Q: Which surface of the target, a trigger factor C-terminal domain-containing protein from Candidatus Sungbacteria, does this nanobody cover?
Target: MDIAKITDAFRTNIIEELGLEILPDEQKLRLLDKMASLAETRLMIRVGEKLSEAERAEFSNLMTEGDSEKIFAWLAGHGINVEEWLLEEVARLKSELQEQAKAVD
Starting nanobody: QVQLVESGGGLVQPGGSLRLSCAASGFISINTAMSWVRQAPGEGFEWVSSINKIFGTSDGDSAKGRFTTSRDDAKNTLYLQMSNLQPEDTGVYYCATILYRGFKPTLDSWGQGTQVTVSS

Structure prediction before any mutation:
Amino acid sequence: MDIAKITDAFRTNIIEELGLEILPDEQKLRLLDKMASLAETRLMIRVGEKLSEAERAEFSNLMTEGDSEKIFAWLAGHGINVEEWLLEEVARLKSELQEQAKAVD
Amino acid sequence: QVQLVESGGGLVQPGGSLRLSCAASGFISINTAMSWVRQAPGEGFEWVSSINKIFGTSDGDSAKGRFTTSRDDAKNTLYLQMSNLQPEDTGVYYCATILYRGFKPTLDSWGQGTQVTVSS
Repeated sequence: MDIAKITDAFRTNIIEELGLEILPDEQKLRLLDKMASLAETRLMIRVGEKLSEAERAEFSNLMTEGDSEKIFAWLAGHGINVEEWLLEEVARLKSELQEQAKAVD
Repeated sequence: QVQLVESGGGLVQPGGSLRLSCAASGFISINTAMSWVRQAPGEGFEWVSSINKIFGTSDGDSAKGRFTTSRDDAKNTLYLQMSNLQPEDTGVYYCATILYRGFKPTLDSWGQGTQVTVSS
């Protein structure tokens, strides 16, 4: 699963639930991009917490190479399923935003 | 966009030391790396080092053993401590931010650079 699919997962539910369908399309896309970026940031923090100091250093070098397939394989070898963890962070963020929307009403 | 301003460059003799600074203004997210990149006269760009708050420092071959990269979060400032400088280290040193999207690096912002000259 890639970032575009995750952005779409946010879009299919959260725009309607937050009453944002009247926003211009450009603003909707910027909001969804920011939300996807936040979910990815939460994923990266979680990955960093799972890894040891030595593993974080190794992973840091791997990230500068920018080979996503190699990164995903390396993380899988360390017990980290990137797509599964990212979807978990997306679901958590959607739930938080839905709770905030209820509190305003 | 973050604004980046490098300083601390200058003329030193071989074996000398310099400390470069990069002051950042604006927000830098936790998943953004700050990096040093250099360009020698007539050559392409060479990655020197990067630092990411979550995963730590990554050093290029030219930096290992001689250069130390650090970051002061309170001052929003990146440092490069260079030691045992040689003529090959001459060039313009740039500070840059790198965003990761799907673990792919993208150059985001980039300063004007500071000149380092190592000559007797």

A: A mostly helical face, with nonpolar residues such as Met44, Phe59, Met63 and Phe72 bordered by polar ones such as Asp33, Glu40 and Ser60. Numbering is sequential along each chain, with no antibody scheme. The structures are models, so every effect on binding is a prediction, not a measurement. Each variant is built on the incumbent, the best design so far, and compared with it.

Q: What does changing the binder's phenylalanine 103 to tyrosine do?

A: Predicted affinity is much lower, so the starting design stays. This CDR3 ring sits among the target's Leu43, Met44, Phe59, Ile71, Phe72, Leu75 and Val82. The variant has no reliable placement, but burying a hydroxyl in so oily a pocket is plausibly costly.

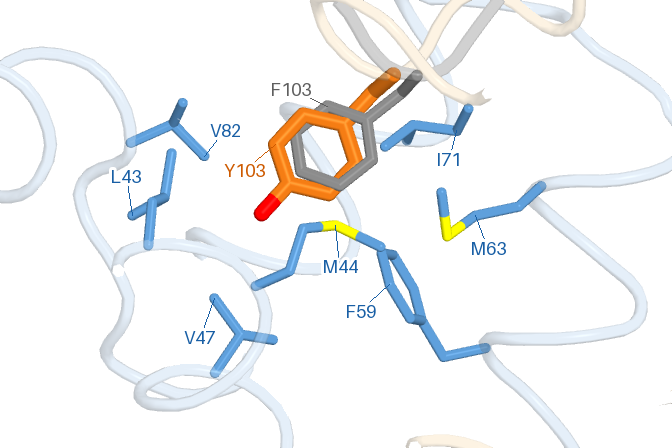
Phenylalanine 103 to tyrosine near the target's Leu43, Phe59 and Ile71, with the old side chain gray, the new one orange and target residues blue. In every panel, a dashed line is a polar contact in that particular model; only those that persist from model to model count as bonds in the text.

Q: How about asparagine 31 to leucine with serine 58 to asparagine?

A: The pair lowers predicted affinity and is dropped. Originally, Asn31 in CDR1 hydrogen-bonds to the target's Thr41, and Ser58 in CDR2 to its Asn61. The new pose is uncertain, and either change could be responsible.

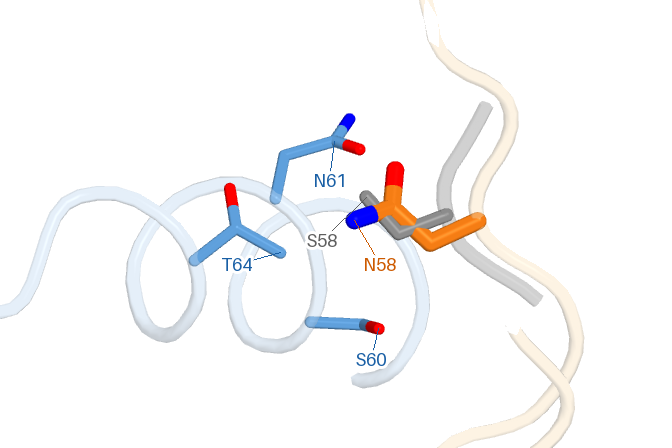
Serine 58 to asparagine beside the target's Ser60, Asn61 and Thr64.

Q: And serine 58 to tyrosine with tyrosine 100 to tryptophan?

A: Predicted affinity falls, leaving the incumbent in place. The binder's Ser58 lies against the target's Ser60 and Asn61, and Tyr100, in CDR3, against its Met44 and Met63. Both replacements are bulkier, so crowding is possible, though no dependable pose shows it.

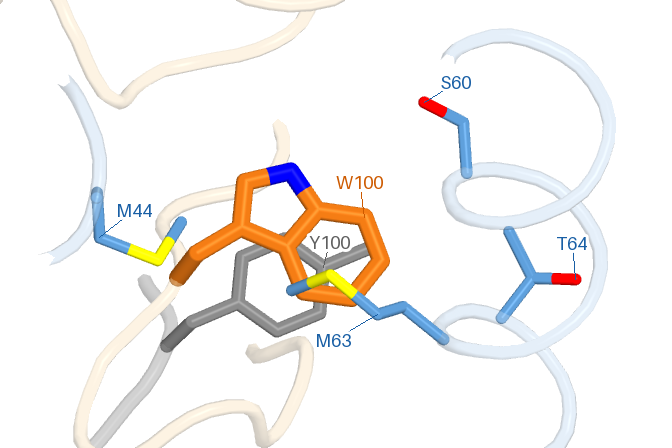
Tyrosine 100 to tryptophan near the target's Met44 and Met63.

Q: What about isoleucine 54 to phenylalanine with serine 58 to isoleucine?

A: This variant is rejected, with far lower predicted affinity. In the incumbent, Ile54 of CDR2 rests on the target's Met44 and Ile45. Both changes add nonpolar bulk, but without a settled pose the cause stays open.

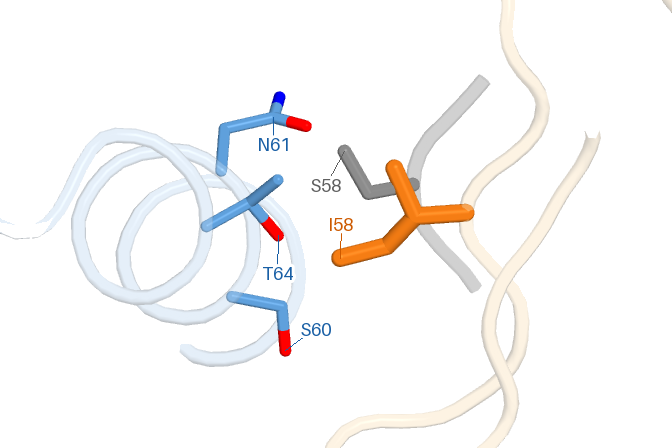
Serine 58 to isoleucine by the target's Ser60 and Asn61.

Q: Glycine 102 to arginine, together with proline 105 to leucine?

A: Predicted affinity drops sharply, and neither is kept. In CDR3, the Gly102 backbone hydrogen-bonds to the target's Glu40 and Ser68, while Pro105 touches its Gly66. Replacing both glycine and proline may reshape the loop, though the new arrangement is unresolved.

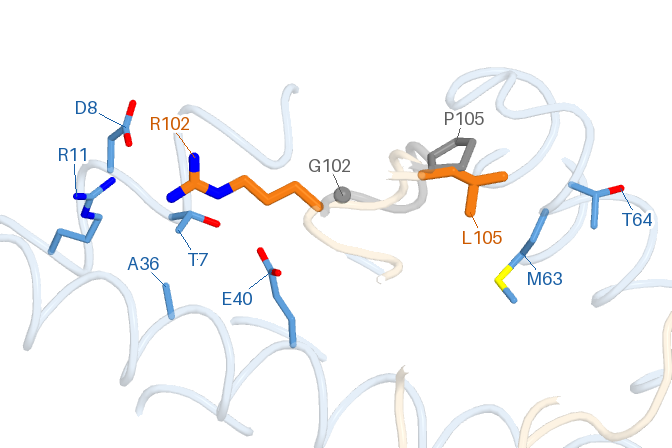
Glycine 102 to arginine and proline 105 to leucine, with the target's Arg11, Glu40 and Thr64.

Q: What if serine 58 to aspartate accompanies phenylalanine 103 to tyrosine?

A: The incumbent holds, as predicted affinity is much lower. No trustworthy pose emerges. Tyr103 alone already causes a large loss, so this says little about a negative charge beside the target's Asn61.

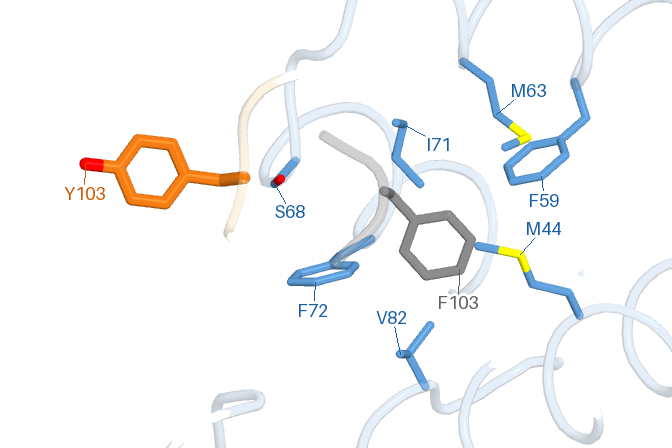
Phenylalanine 103 to tyrosine, overlaid on the earlier pose, among the target's Phe59, Ile71 and Phe72.

Q: And serine 58 to alanine with glycine 102 to tyrosine?

A: Predicted affinity is higher, and this becomes the incumbent. Tyr102 retains the backbone hydrogen bond to the target's Glu40, loses the one to Ser68, and lays its ring against Glu40 and Leu86. Ala58 still touches the target's Ser60 and Asn61 without a hydrogen bond, while the binder's Phe55 and Asp59 gain backbone hydrogen bonds to those residues, respectively. The added ring surface may help, but neither change is isolated.

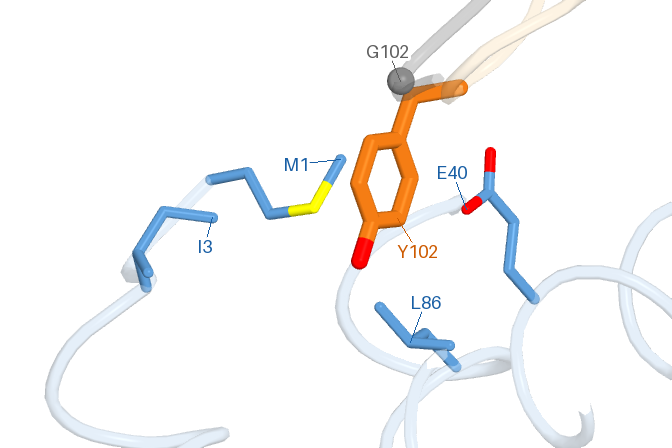
Glycine 102 to tyrosine among the target's Met1, Ile3, Glu40 and Leu86.

Q: What happens with asparagine 52 to phenylalanine?

A: It raises predicted affinity and is carried forward. Asn52, in CDR2, has no steady contact, whereas the ring reaches the target's Ser60, Met63 and Thr64, probably filling unused space. The binder's Tyr100 also gains a hydrogen bond to the target's Met63 backbone, although a few neighboring contacts lapse.

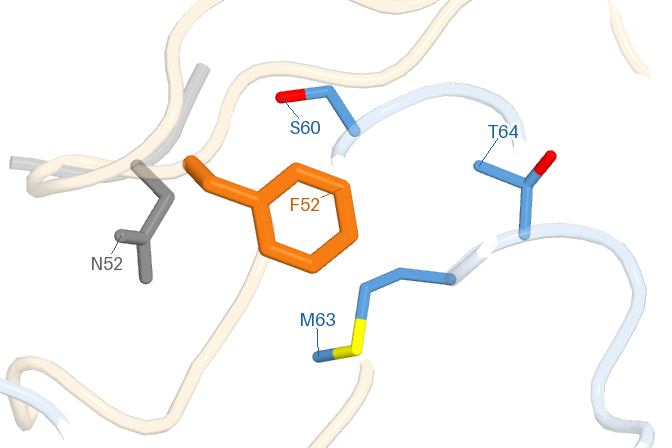
Asparagine 52 to phenylalanine by the target's Ser60, Met63 and Thr64.

Q: Arginine 101 to leucine with proline 105 to threonine?

A: Much lower predicted affinity rules the pair out. The incumbent's Arg101, in CDR3, forms a salt bridge with the target's Glu40, which leucine cannot do. Losing proline may also loosen the loop, and the uncertain pose cannot separate these effects.

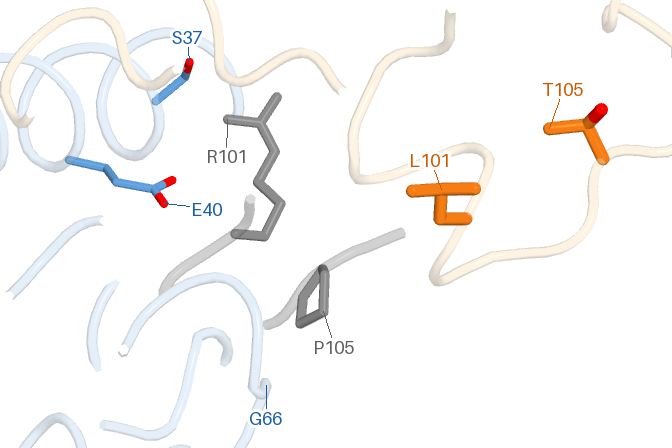
Arginine 101 to leucine and proline 105 to threonine, overlaid on the earlier pose, near the target's Glu40 and Gly66.

Q: What about phenylalanine 52 to asparagine with tyrosine 100 to histidine?

A: Predicted affinity is lower, so Phe52 and Tyr100 stay. Asn52 gives up the ring's contacts, and His100 touches the target's Met63 but loses the hydrogen bond to its backbone. Undoing the earlier gain at position 52 could account for the decline, leaving histidine's share unclear.

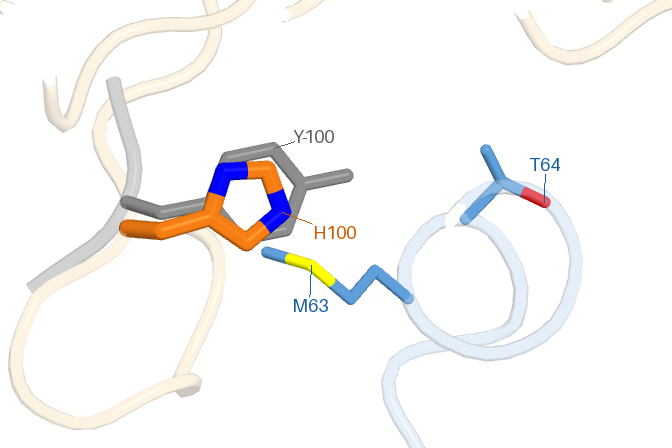
Tyrosine 100 to histidine beside the target's Met63 and Thr64.

Q: And tyrosine 100 to histidine with lysine 104 to glycine?

A: There is a large fall in predicted affinity, and both are discarded. The incumbent's Lys104 only grazes the target's Ser68. Glycine might make CDR3 too flexible, compounding any loss at position 100, but the pose is too doubtful to tell.

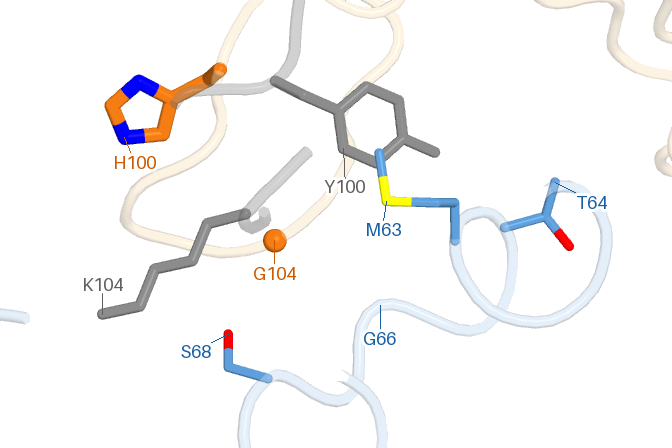
Tyrosine 100 to histidine and lysine 104 to glycine, overlaid on the earlier pose, near the target's Met63 and Ser68.

Q: How does isoleucine 30 to valine fare with asparagine 31 to leucine?

A: Predicted affinity rises, making this the new incumbent. In CDR1, Val30 meets the target's Thr41 and Met44, where isoleucine meets Thr41 and Ile45. Asn31 by now only brushes the target, while Leu31 settles against its Glu40 and Met44. The binder's Arg101 also regains a salt bridge with the target's Asp33. Leu31 appears in an earlier losing pair, so its value may depend on context.

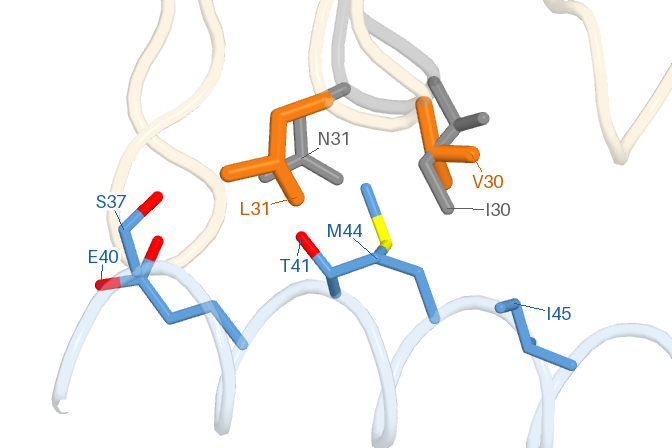
Isoleucine 30 to valine and asparagine 31 to leucine near the target's Glu40, Thr41 and Met44.

Q: Phenylalanine 52 to lysine with tyrosine 102 to histidine?

A: The variant is set aside, its predicted affinity far lower. The incumbent's Phe52 covers the target's Met63, and Tyr102 now reaches its Met1, Ile3, Glu40 and Leu86. A charged chain and a smaller polar ring probably suit these partly oily patches less well, though no firm pose confirms it.

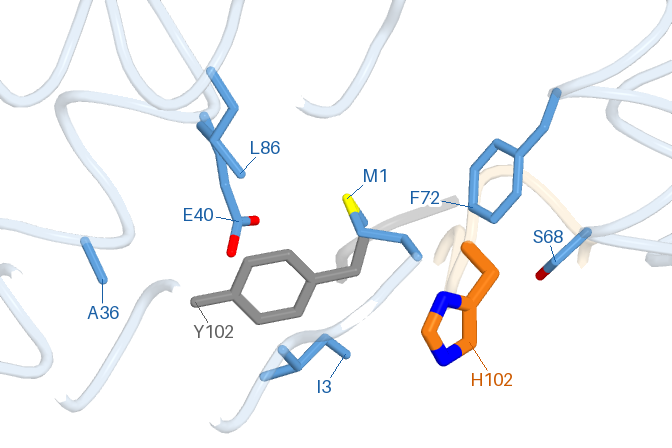
Tyrosine 102 to histidine, overlaid on the earlier pose, near the target's Ile3, Glu40 and Leu86.

Q: What does phenylalanine 55 to alanine do?

A: It lowers predicted affinity and is not adopted. This CDR2 ring spans the target's Met44, Val47, Gly48, Arg56 and Phe59. Alanine keeps only Arg56, and the backbone hydrogen bond to the target's Ser60 disappears. Lost nonpolar burial is a likely cause.

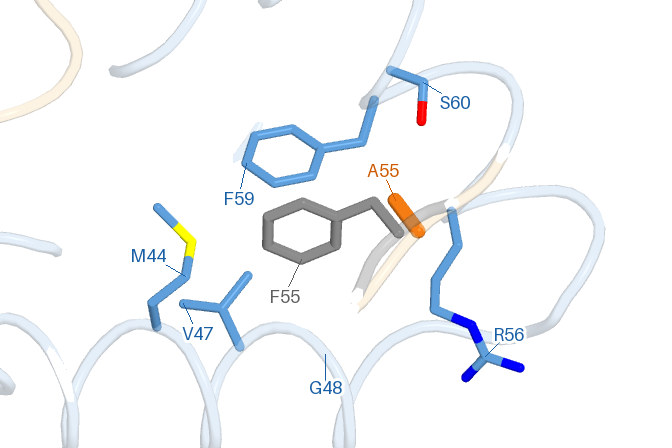
Phenylalanine 55 to alanine among the target's Met44, Val47, Arg56 and Phe59.

Q: And glycine 56 to arginine with arginine 101 to glycine?

A: Predicted affinity is much lower, and the incumbent stands. Its Gly56, in CDR2, makes a backbone hydrogen bond to the target's Ser60, where a long side chain might not fit. Removing Arg101 forfeits salt bridges with the target's Asp33 and Glu40. Either could matter, and the placement is unreliable.

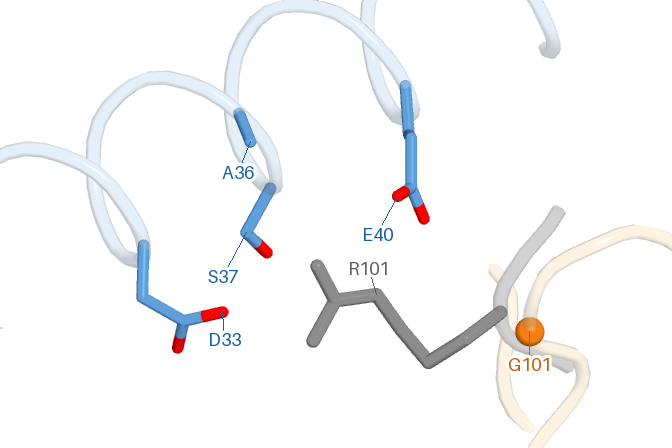
Arginine 101 to glycine, overlaid on the earlier pose, near the target's Asp33 and Glu40.

Q: What about phenylalanine 55 to asparagine with phenylalanine 103 to leucine?

A: Predicted affinity falls steeply, so both rings stay. Backbone hydrogen bonds survive at both positions, but Asn55 rests only against the target's Phe59, and Leu103 only against its Ile71 and Phe72. Leucine is nonpolar, yet seems too small to fill the pocket.

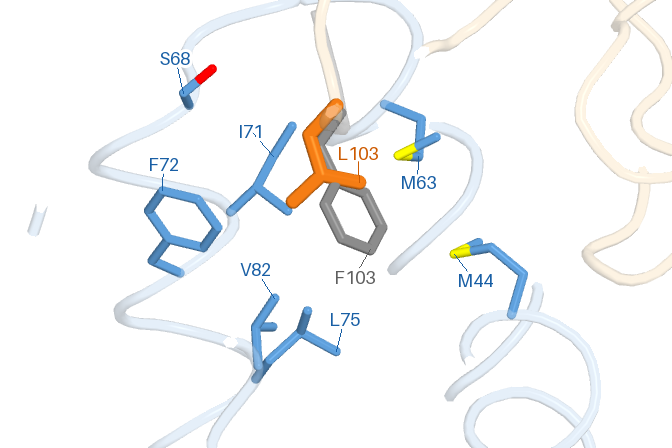
Phenylalanine 103 to leucine among the target's Met44, Ile71, Phe72 and Val82.

Q: Phenylalanine 52 to aspartate with aspartate 59 to asparagine?

A: With predicted affinity far lower, neither is retained. The incumbent's Asp59, in CDR2, just skims the target's Asn61, and neither new residue holds a steady contact. The binder shifts, its Leu31 leaving the target's Glu40 and Met44 and its framework Trp47 leaving Thr64. Asn52 allows binding in earlier models, so the added charge or the change at 59 may contribute beyond the missing ring.

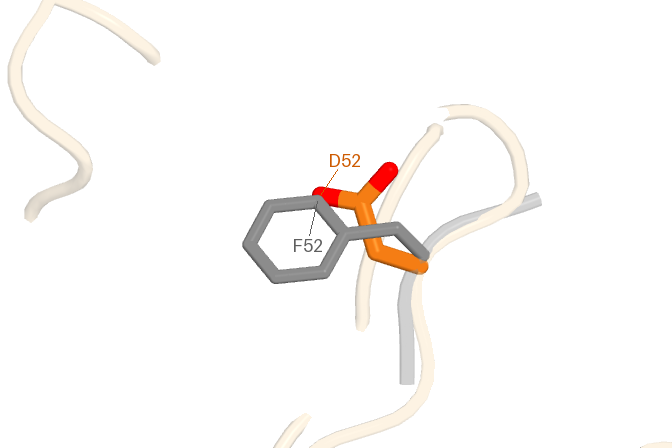
Phenylalanine 52 to aspartate, with the old binder overlaid on the new pose and no target residue near enough to draw.

Q: And tyrosine 100 to isoleucine?

A: Predicted affinity is much lower, and tyrosine stays. Isoleucine loses the hydrogen bond to the target's Met63 backbone and makes only glancing contact with Met63 and Glu40. The binder's Tyr102 and Phe103 also lose contact with the target's Leu86 and Met63, respectively, suggesting that Tyr100 helps position the loop.

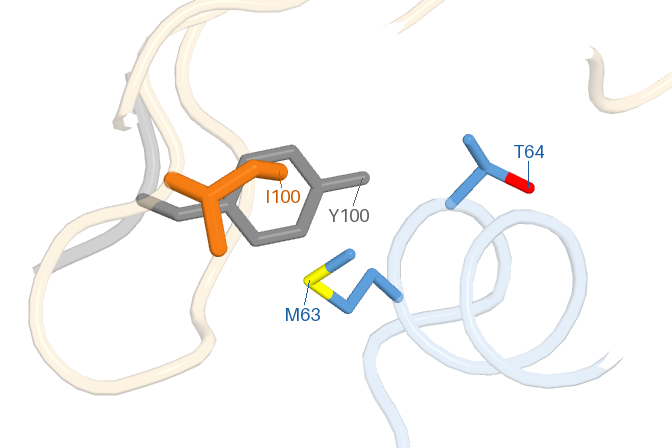
Tyrosine 100 to isoleucine beside the target's Met63 and Thr64.

Q: Which design is best overall?

A: The one carrying Val30, Leu31, Phe52, Ala58 and Tyr102. Its predicted affinity is far higher than the starting design's, and its modeled interface is moderately confident.
Final nanobody: QVQLVESGGGLVQPGGSLRLSCAASGFISVLTAMSWVRQAPGEGFEWVSSIFKIFGTADGDSAKGRFTTSRDDAKNTLYLQMSNLQPEDTGVYYCATILYRYFKPTLDSWGQGTQVTVSS

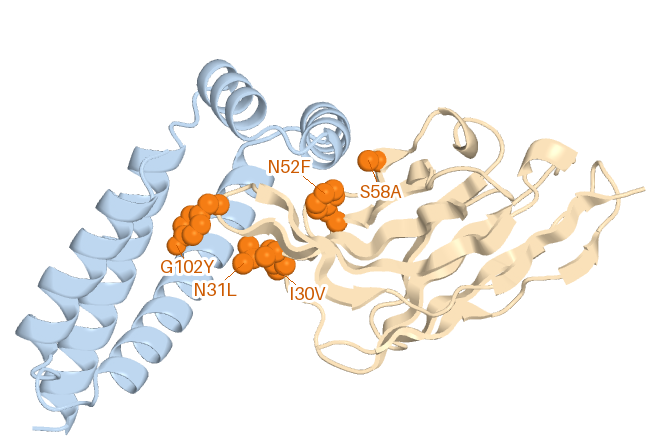
The final complex, with the target pale blue, the binder pale orange and side chains that differ from the start as orange spheres.

Q: What does this target want from a binder?

A: The predictions favor aromatic side chains across its nonpolar face: binder Phe103 in the pocket around Ile71 and Phe72, Phe55 over Met44 and Val47, Phe52 against Met63 and Thr64, and Tyr100 hydrogen-bonded to the Met63 backbone. With less certainty, since the evidence comes from paired changes, they favor binder Tyr102 toward the target's Leu86, Arg101 facing its Asp33 and Glu40, aliphatic residues at 30 and 31, a small residue at 58, and keeping Gly56 and Pro105. They argue against adding a hydroxyl at binder position 103, shrinking the rings at 55 or 100 and, more tentatively, placing a charge at 52.